# Side-chain preferences of a minibinder against 2-C-methyl-D-erythritol 2,4-cyclodiphosphate synthase

A glutamate stands at one end of the binding site on this bacterial 2-C-methyl-D-erythritol 2,4-cyclodiphosphate synthase, on a helix that also presents aromatic rings, a lysine and a glycine. All structures and binding changes described here are computed by a model, not measured.

Target sequence: MVKTGIGYDIHRLKKGKSLLLGGVTISNSIGVVAHSDGDVLLHAMVDALLGAAALGDLGKYFPSSEPQWKGKSSLFFLKYAMGLLIEKGYNIDHIDSTIILEHPKVSNKIFDMIDNISNAINLEKSSISIKSTTTDGLGFIGKNKGIGVLAIATISNNI

Starting binder sequence: MKKKKTIVLPWKIDEENDELIKLLLKRILKKYVKDEKKQEELLKKYMEQWRKSGKAEIEFEEE

Computed backbone of the complex, before any changes:
Amino acid sequence: MVKTGIGYDIHRLKKGKSLLLGGVTISNSIGVVAHSDGDVLLHAMVDALLGAAALGDLGKYFPSSEPQWKGKSSLFFLKYAMGLLIEKGYNIDHIDSTIILEHPKVSNKIFDMIDNISNAINLEKSSISIKSTTTDGLGFIGKNKGIGVLAIATISNNI
Amino acid sequence: MKKKKTIVLPWKIDEENDELIKLLLKRILKKYVKDEKKQEELLKKYMEQWRKSGKAEIEFEEE
Repeated sequence: MVKTGIGYDIHRLKKGKSLLLGGVTISNSIGVVAHSDGDVLLHAMVDALLGAAALGDLGKYFPSSEPQWKGKSSLFFLKYAMGLLIEKGYNIDHIDSTIILEHPKVSNKIFDMIDNISNAINLEKSSISIKSTTTDGLGFIGKNKGIGVLAIATISNNI
Repeated sequence: MKKKKTIVLPWKIDEENDELIKLLLKRILKKYVKDEKKQEELLKKYMEQWRKSGKAEIEFEEE
């Protein structure tokens, strides 16, 4: 049986913060405000995986209210989500995502993001798709006040 | 009847994955094993196996 889940995450951009996407540092001069490492891409991917398995979302397992998760790498959260899927008997088949961001440009870093994700969840690189786009200057993302990510995950339980 | 659970954790040996595996095993053992002392014994056993082999197949029976 094949199941799908979606993830959607948006964060405010602020000068003087770091931007981390897919475990790759994109900028040290503008980034997200977050309790974790602020990796919006990985957060959306975690929610997609958990959603596909009907396991809730990232906040169920790693509440921002708990100090032990402060500063924890989002690759850790991604690996944990994979662990929950394995325990439930699921395989991860494919993850697709779109980063919605005006600046900085991220296209030259996408392969490094895919490498990190592939290693974290033991998924072939050809099964991981990361795309980027702008809003053509429209809205808060187009004004560089925020970043958004959409993710979709496909899982299966072929025992 | 007892359920038998086998879980393969494919991550390599390093400090971050050690913490990750421990967190996952604690959750799994708490779900399937009632006795806290047995949970701790099994956790120790499976962590040692993983640290030595770089891969653990975890098999336990539900209490």

That glutamate, target E87, meets K5 and I7 from the binder's first strand and I28, K31 and Y32 from its first helix. The same binder helix lays L20, L23 and L24 along the target surface around F76, Y80 and G83. Each variant is made from, and compared with, the best design so far, called the working design.

## 1. W11Y and E61P

Binder loop residue W11 rests against target K79 and M82 and hydrogen-bonds to the A120 backbone, while binder E61 has no lasting contact. The predicted interaction benefits greatly, and this variant becomes the working design. Y11 keeps the packing but now bonds to the backbone of target K79 and G83, plausibly anchoring the loop to that helix. P61 stays off the interface, although its contribution cannot be separated.

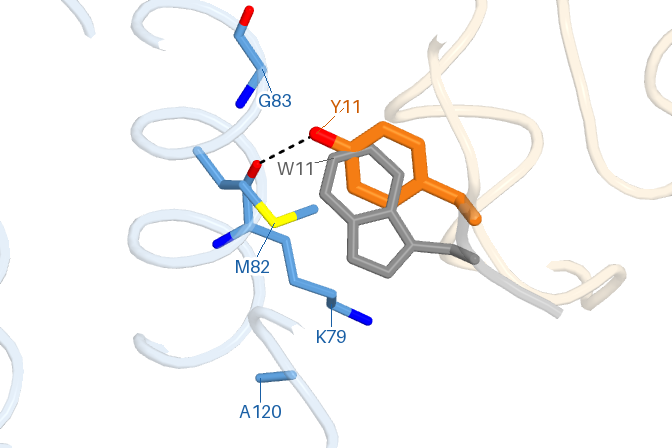
W11Y beside target K79, M82, G83 and A120, with the old side chain gray, the new one orange and target residues blue. The close-ups each come from a single predicted structure, whose polar contacts are dashed; only those that persist from model to model count as bonds in the text.

## 2. I7V and L9I

On the binder's strand, I7 lies against target E87, and L9 grazes target G83 and I86. Per the model, the pair probably lowers affinity sharply, and it is discarded. Neither new residue holds a steady contact, suggesting that shortening or rebranching these side chains leaves the target out of reach.

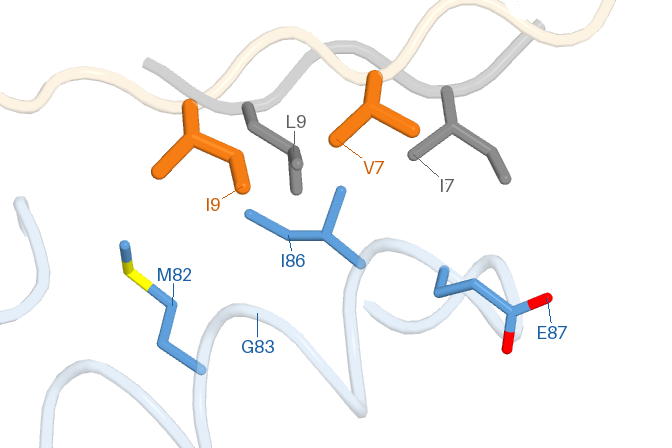
I7V and L9I with target M82, G83, I86 and E87.

## 3. E16Q and Y32L

Binder E16 touches target F76 and forms a salt bridge with K79, while binder Y32 packs against and hydrogen-bonds to target E87. The variant is expected to bind more weakly than the working design, which stands. Q16 only brushes F76 and L32 loses contact, although binder R27 gains a salt bridge to E87. Removing either the charge or the hydroxyl could explain the loss.

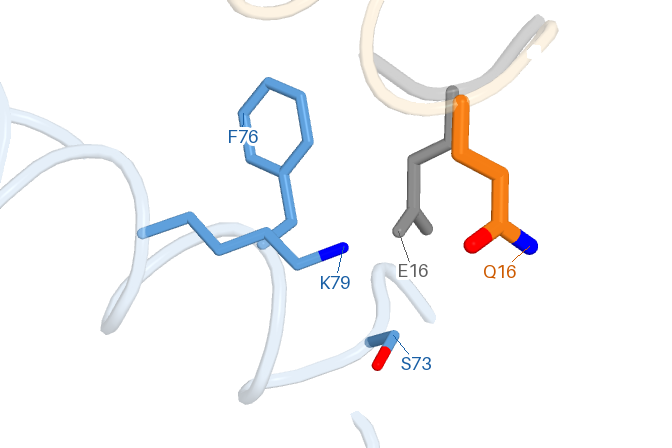
E16Q with target S73, F76 and K79.

## 4. P10Q and R27Y

Binder P10, on the strand, skims target I86 and N122, and helical R27 leans on target L84. Upon substitution, the complex is predicted to form more readily, and both changes enter the working design. Q10 grazes N122, Y27 still meets L84, and binder K31 gains packing against target E87. These small shifts do not reveal which substitution helps.

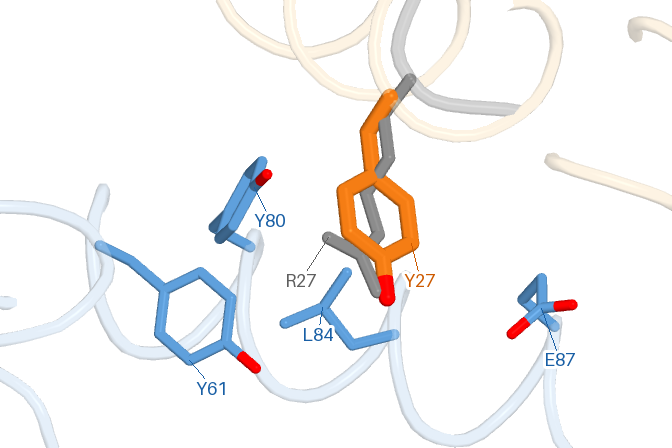
R27Y with target Y61, Y80, L84 and E87.

## 5. K26E and E40A

Neither K26, in the binder's first helix, nor E40, in its second, steadily contacts the target. The pair is informative because it leaves predicted binding about the same, and it is not kept. The new residues also lie off the interface, which probably explains why their charges matter little.

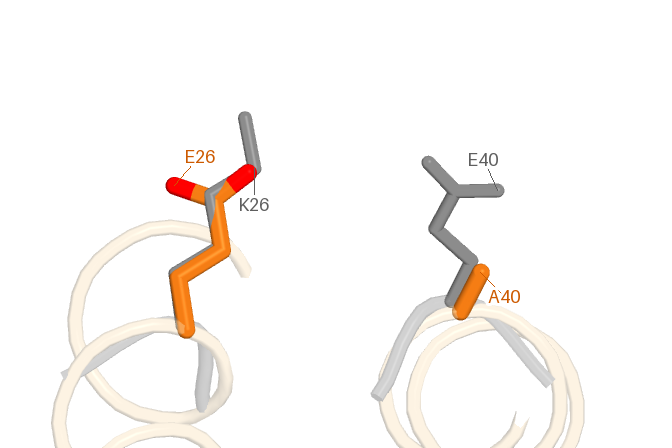
K26E and E40A, with no target residue close enough to draw.

## 6. L20V and L23M

Binder L20 sits against target F76, K79 and Y80, and binder L23 against target F62, W69, F76 and Y80. The modelled interaction is essentially unaffected, so the leucines stay. V20 loses Y80 and M23 loses F62, while binder N17 and Y27 gain packing on target K79 and E87, respectively. The aromatic patch seems to tolerate modest changes in hydrophobic shape.

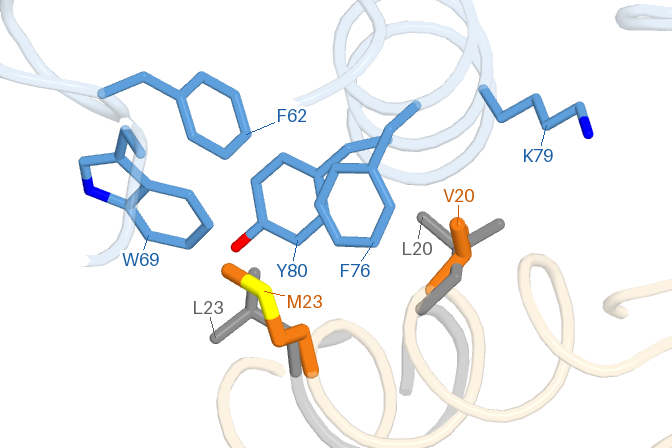
L20V and L23M with target F62, W69, F76, K79 and Y80.

## 7. L20V and I28R

The change at L20, over the aromatic patch, now accompanies one at binder I28, which rests on target E87. According to the model, affinity probably falls steeply, and neither is retained. V20 again loses target Y80. R28 forms a salt bridge with E87, but binder K31 loses its own bridge and packing there, and Y32 its hydrogen bond. Since V20 is tolerated in the preceding variant, arginine is the likelier cause.

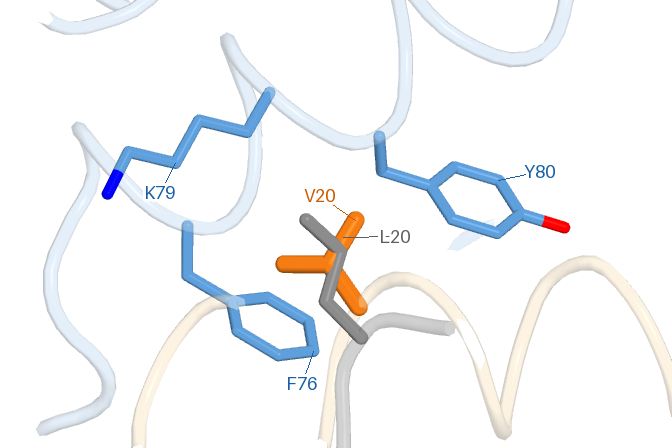
L20V with target F76, K79 and Y80.

## 8. L20V and W50Y

Binder L20 contacts target F76, K79 and Y80, whereas W50, in the second helix, has no steady target partner. Predicted binding is on par with the working design, which remains. Y50 makes no contact, and V20 gives up Y80. New packing of binder N17 on target K79 and binder L24 on target L84 may compensate.

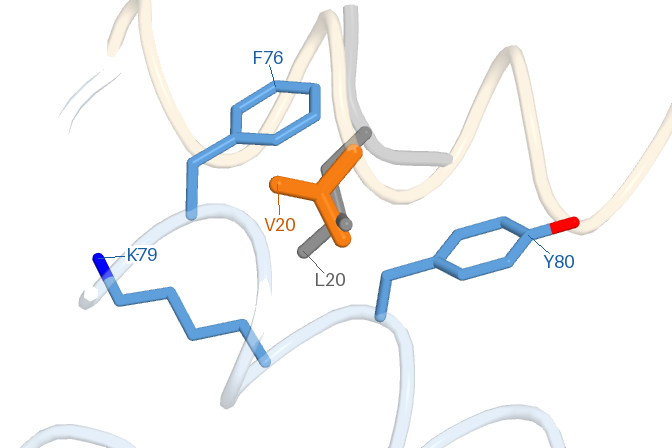
L20V beside target F76, K79 and Y80.

## 9. V8I and L20V

Binder V8 lightly touches target I86 from the strand, while L20 covers the aromatic patch. With both substituted, the modelled complex forms about as readily, and neither change is adopted. I8 remains peripheral and V20 retains target F76 and K79, so contact from this position to target Y80 appears dispensable.

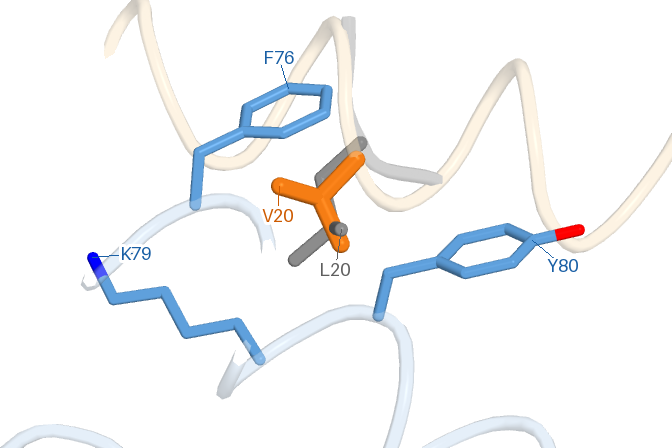
L20V near target F76, K79 and Y80.

## 10. L23M and Y27R

Binder L23 lies among the target's aromatic rings, and Y27 against target L84. The variant merits attention because predicted binding hardly moves, although it is not carried forward. M23 loses target F62, and the restored arginine still meets L84, suggesting that position 27 does not require a ring.

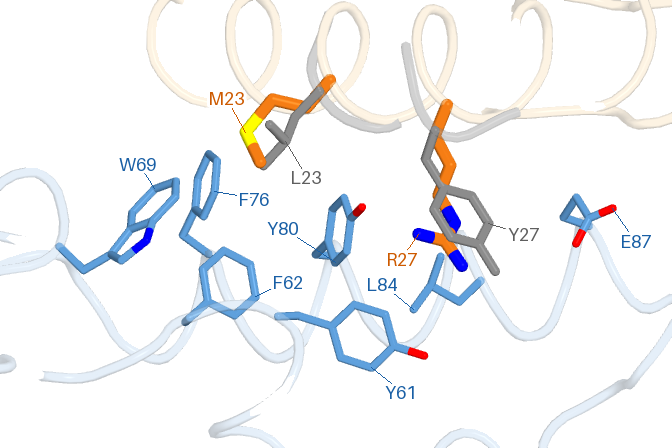
L23M and Y27R with target residues including F62, W69, F76, Y80 and L84.

## 11. L20Y and K31N

Binder L20 fits against target F76, K79 and Y80, while binder K31 forms a salt bridge with target E87, near the like-charged target K88. The predicted interaction suffers severely, and the variant is dropped. The model cannot place this binder reliably, so its contacts are unknown. Crowding by tyrosine and loss of the lysine's charge are both plausible causes.

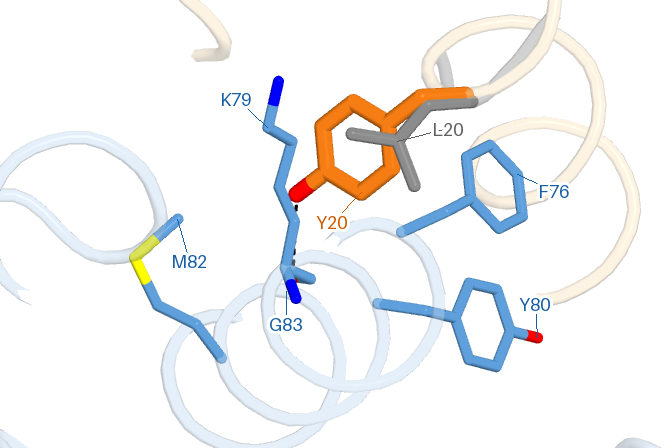
L20Y with target F76, K79, Y80, M82 and G83.

## 12. I7F and L20D

Binder I7 flanks target E87, and L20 faces the aromatic patch. The model indicates that this pair probably lowers affinity greatly, so it is rejected. No dependable bound arrangement emerges. Burying aspartate against aromatic rings is likely costly, although the bulkier F7 may also contribute.

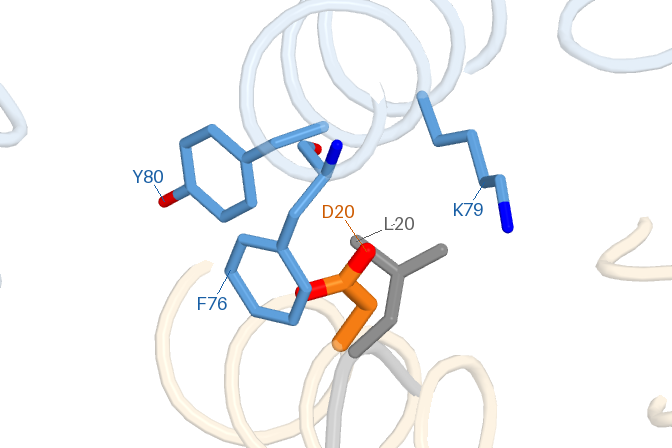
L20D, with the variant laid onto the earlier design's pose, beside target F76, K79 and Y80.

## 13. Y27R and K52R

Binder Y27 touches target L84, while K52, in the second helix, lies off the interface. The variant is expected to bind about as well as the working design, which is retained. R27 preserves the L84 contact and R52 adds none. This second tolerated reversion argues against crediting tyrosine alone for the gain in variant 4.

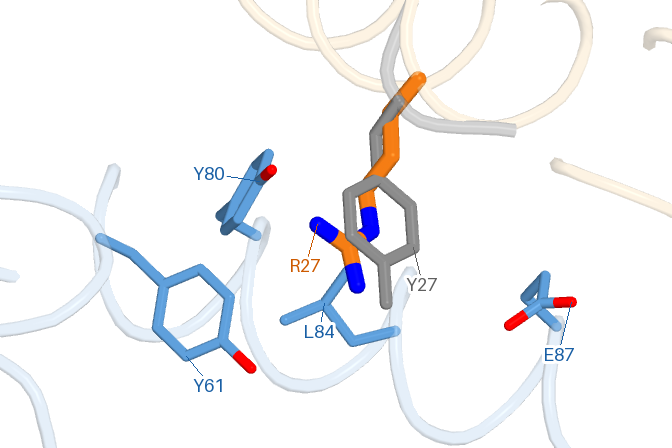
Y27R with target Y61, Y80, L84 and E87.

## 14. V8I and I28R

Binder V8 grazes target I86, and I28 abuts target E87. Upon these substitutions, the complex is predicted to form far less readily, and both are set aside. I8 has no steady contact, and R28 again bridges to E87. Binder Y11 loses its backbone hydrogen bonds and its packing on target K79. As V8I is tolerated in variant 9, arginine probably unsettles the wider interface.

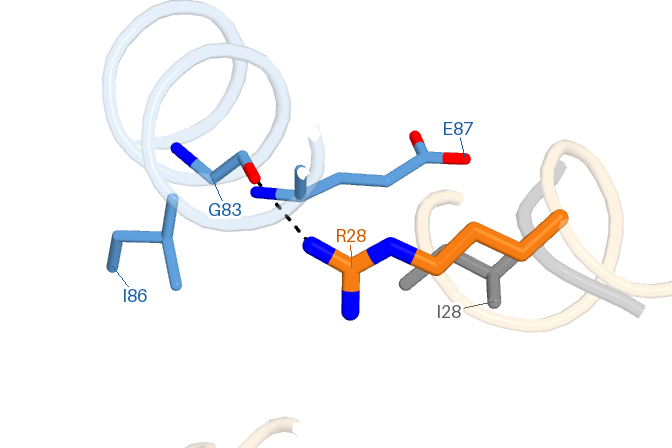
I28R with target G83, I86 and E87.

## 15. K5Y and L24H

Binder K5 hydrogen-bonds to the backbone of target E87, and L24 lies over target Y80 and G83. The pair is instructive because it strongly impairs predicted binding, and it is discarded. The binder's placement becomes uncertain. Polar histidine may suit the close approach over glycine poorly, but an effect of Y5 cannot be excluded.

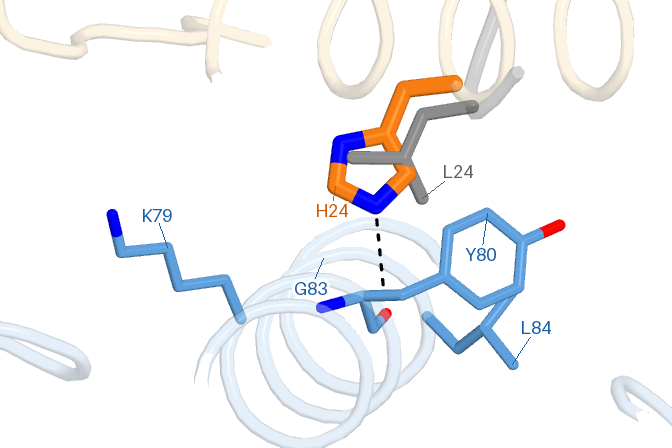
L24H with target K79, Y80, G83 and L84.

## 16. I28T and Y32K

Binder I28 and Y32 both press against target E87, with the tyrosine also donating a hydrogen bond. The computed interaction suffers heavily, leaving the working design unchanged. T28 keeps contact, but K32 scarcely reaches E87 and binder K31 loses its packing there. Added positive charge apparently cannot replace a fitted surface and a well-placed hydroxyl.

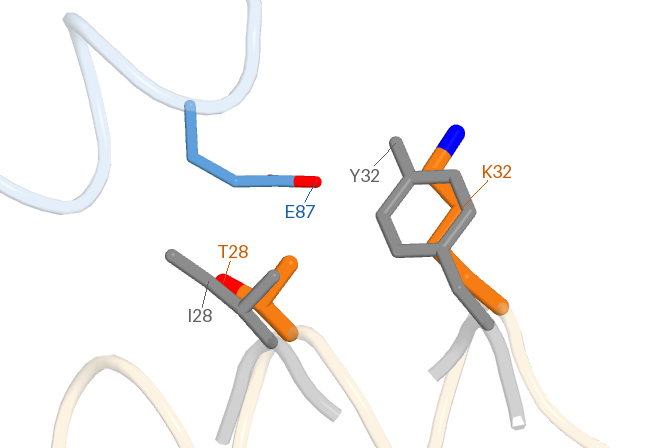
I28T and Y32K with target E87.

## 17. L23M and L24W

Binder L23 occupies the aromatic patch, next to L24 on target Y80 and G83. Per the model, affinity probably drops markedly, and the leucines are kept. Both new residues retain these partners, and W24 adds a hydrogen bond to the G83 backbone. However, binder Y11 loses its backbone bonds, and E16 its salt bridge to target K79. With M23 tolerated elsewhere, tryptophan's bulk likely displaces these neighbours.

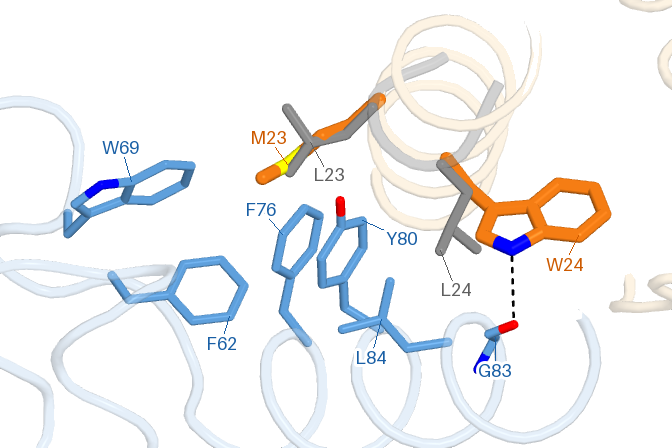
L23M and L24W with target F62, W69, F76, Y80, G83 and L84.

## 18. L20V and Y27H

Binder L20 meets target F76, K79 and Y80, and Y27 meets target L84. Binding is expected to roughly match that of the working design, which stays. V20 again loses Y80, while H27 holds L84, consistent with a permissive position 27.

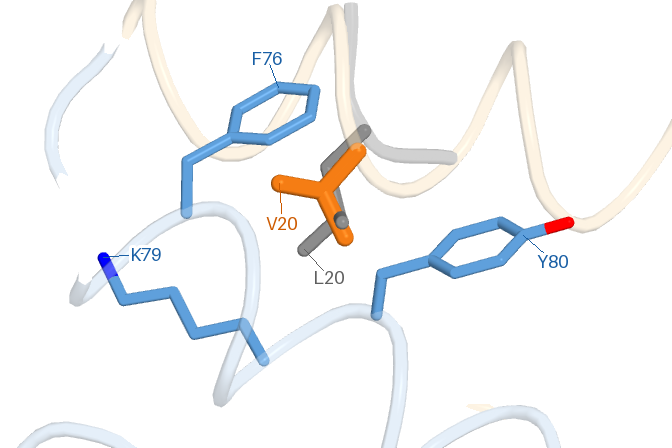
L20V alongside target F76, K79 and Y80.

## 19. V8L and I28N

Binder V8 skirts target I86, while I28 rests against target E87. After substitution, the modelled complex forms much less readily, and the variant is rejected. L8 remains marginal and N28 still touches E87, but binder K31 loses its packing there, while K5 gains a salt bridge to it. Every polar replacement at position 28 accompanies a large loss, suggesting a need for nonpolar bulk.

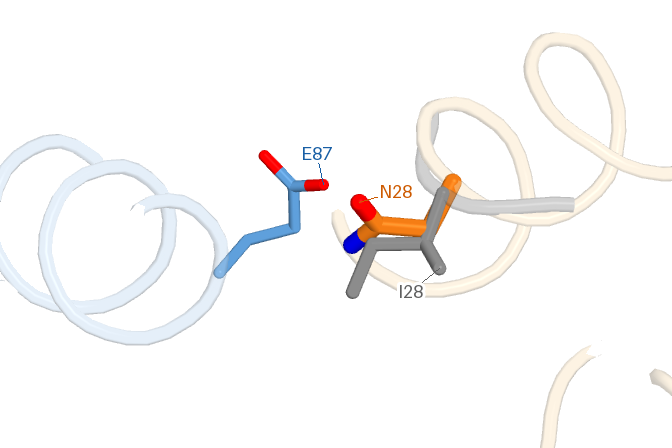
I28N with target E87.

## What the target wants from a binder

The best design is variant 4, which carries P10Q, W11Y, R27Y and E61P. Its interface is modelled with confidence, and its predicted binding is far better than that of the start.

Final binder sequence: MKKKKTIVLQYKIDEENDELIKLLLKYILKKYVKDEKKQEELLKKYMEQWRKSGKAEIEFPEE

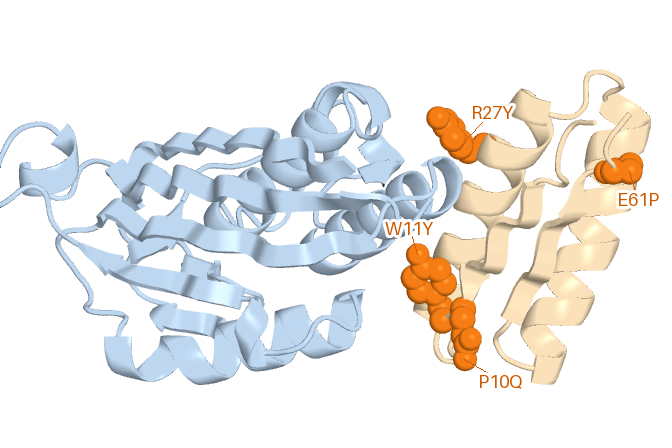
The final complex, with the target pale blue, the binder pale orange and side chains that differ from the start as orange spheres.

The predictions favor medium-sized hydrophobic residues along the binder helix: leucine or valine at 20 and leucine or methionine at 23 against the target's aromatic patch, and leucine at 24 over target G83. Around target E87, they favor binder I7 and I28 for packing, K31 for charge and Y32 for hydrogen bonding. Near target K79, they favor tyrosine at binder position 11 and glutamate at 16. Binder positions 8 and 27 appear more permissive.

Because substitutions come in pairs, these individual preferences remain inferences. The model argues against aspartate or tyrosine at 20, histidine or tryptophan at 24, polar residues at 28, and reshaping the strand side chains at 7 and 9 together. A new salt bridge or hydrogen bond brings no predicted benefit here when established contacts are lost along with it.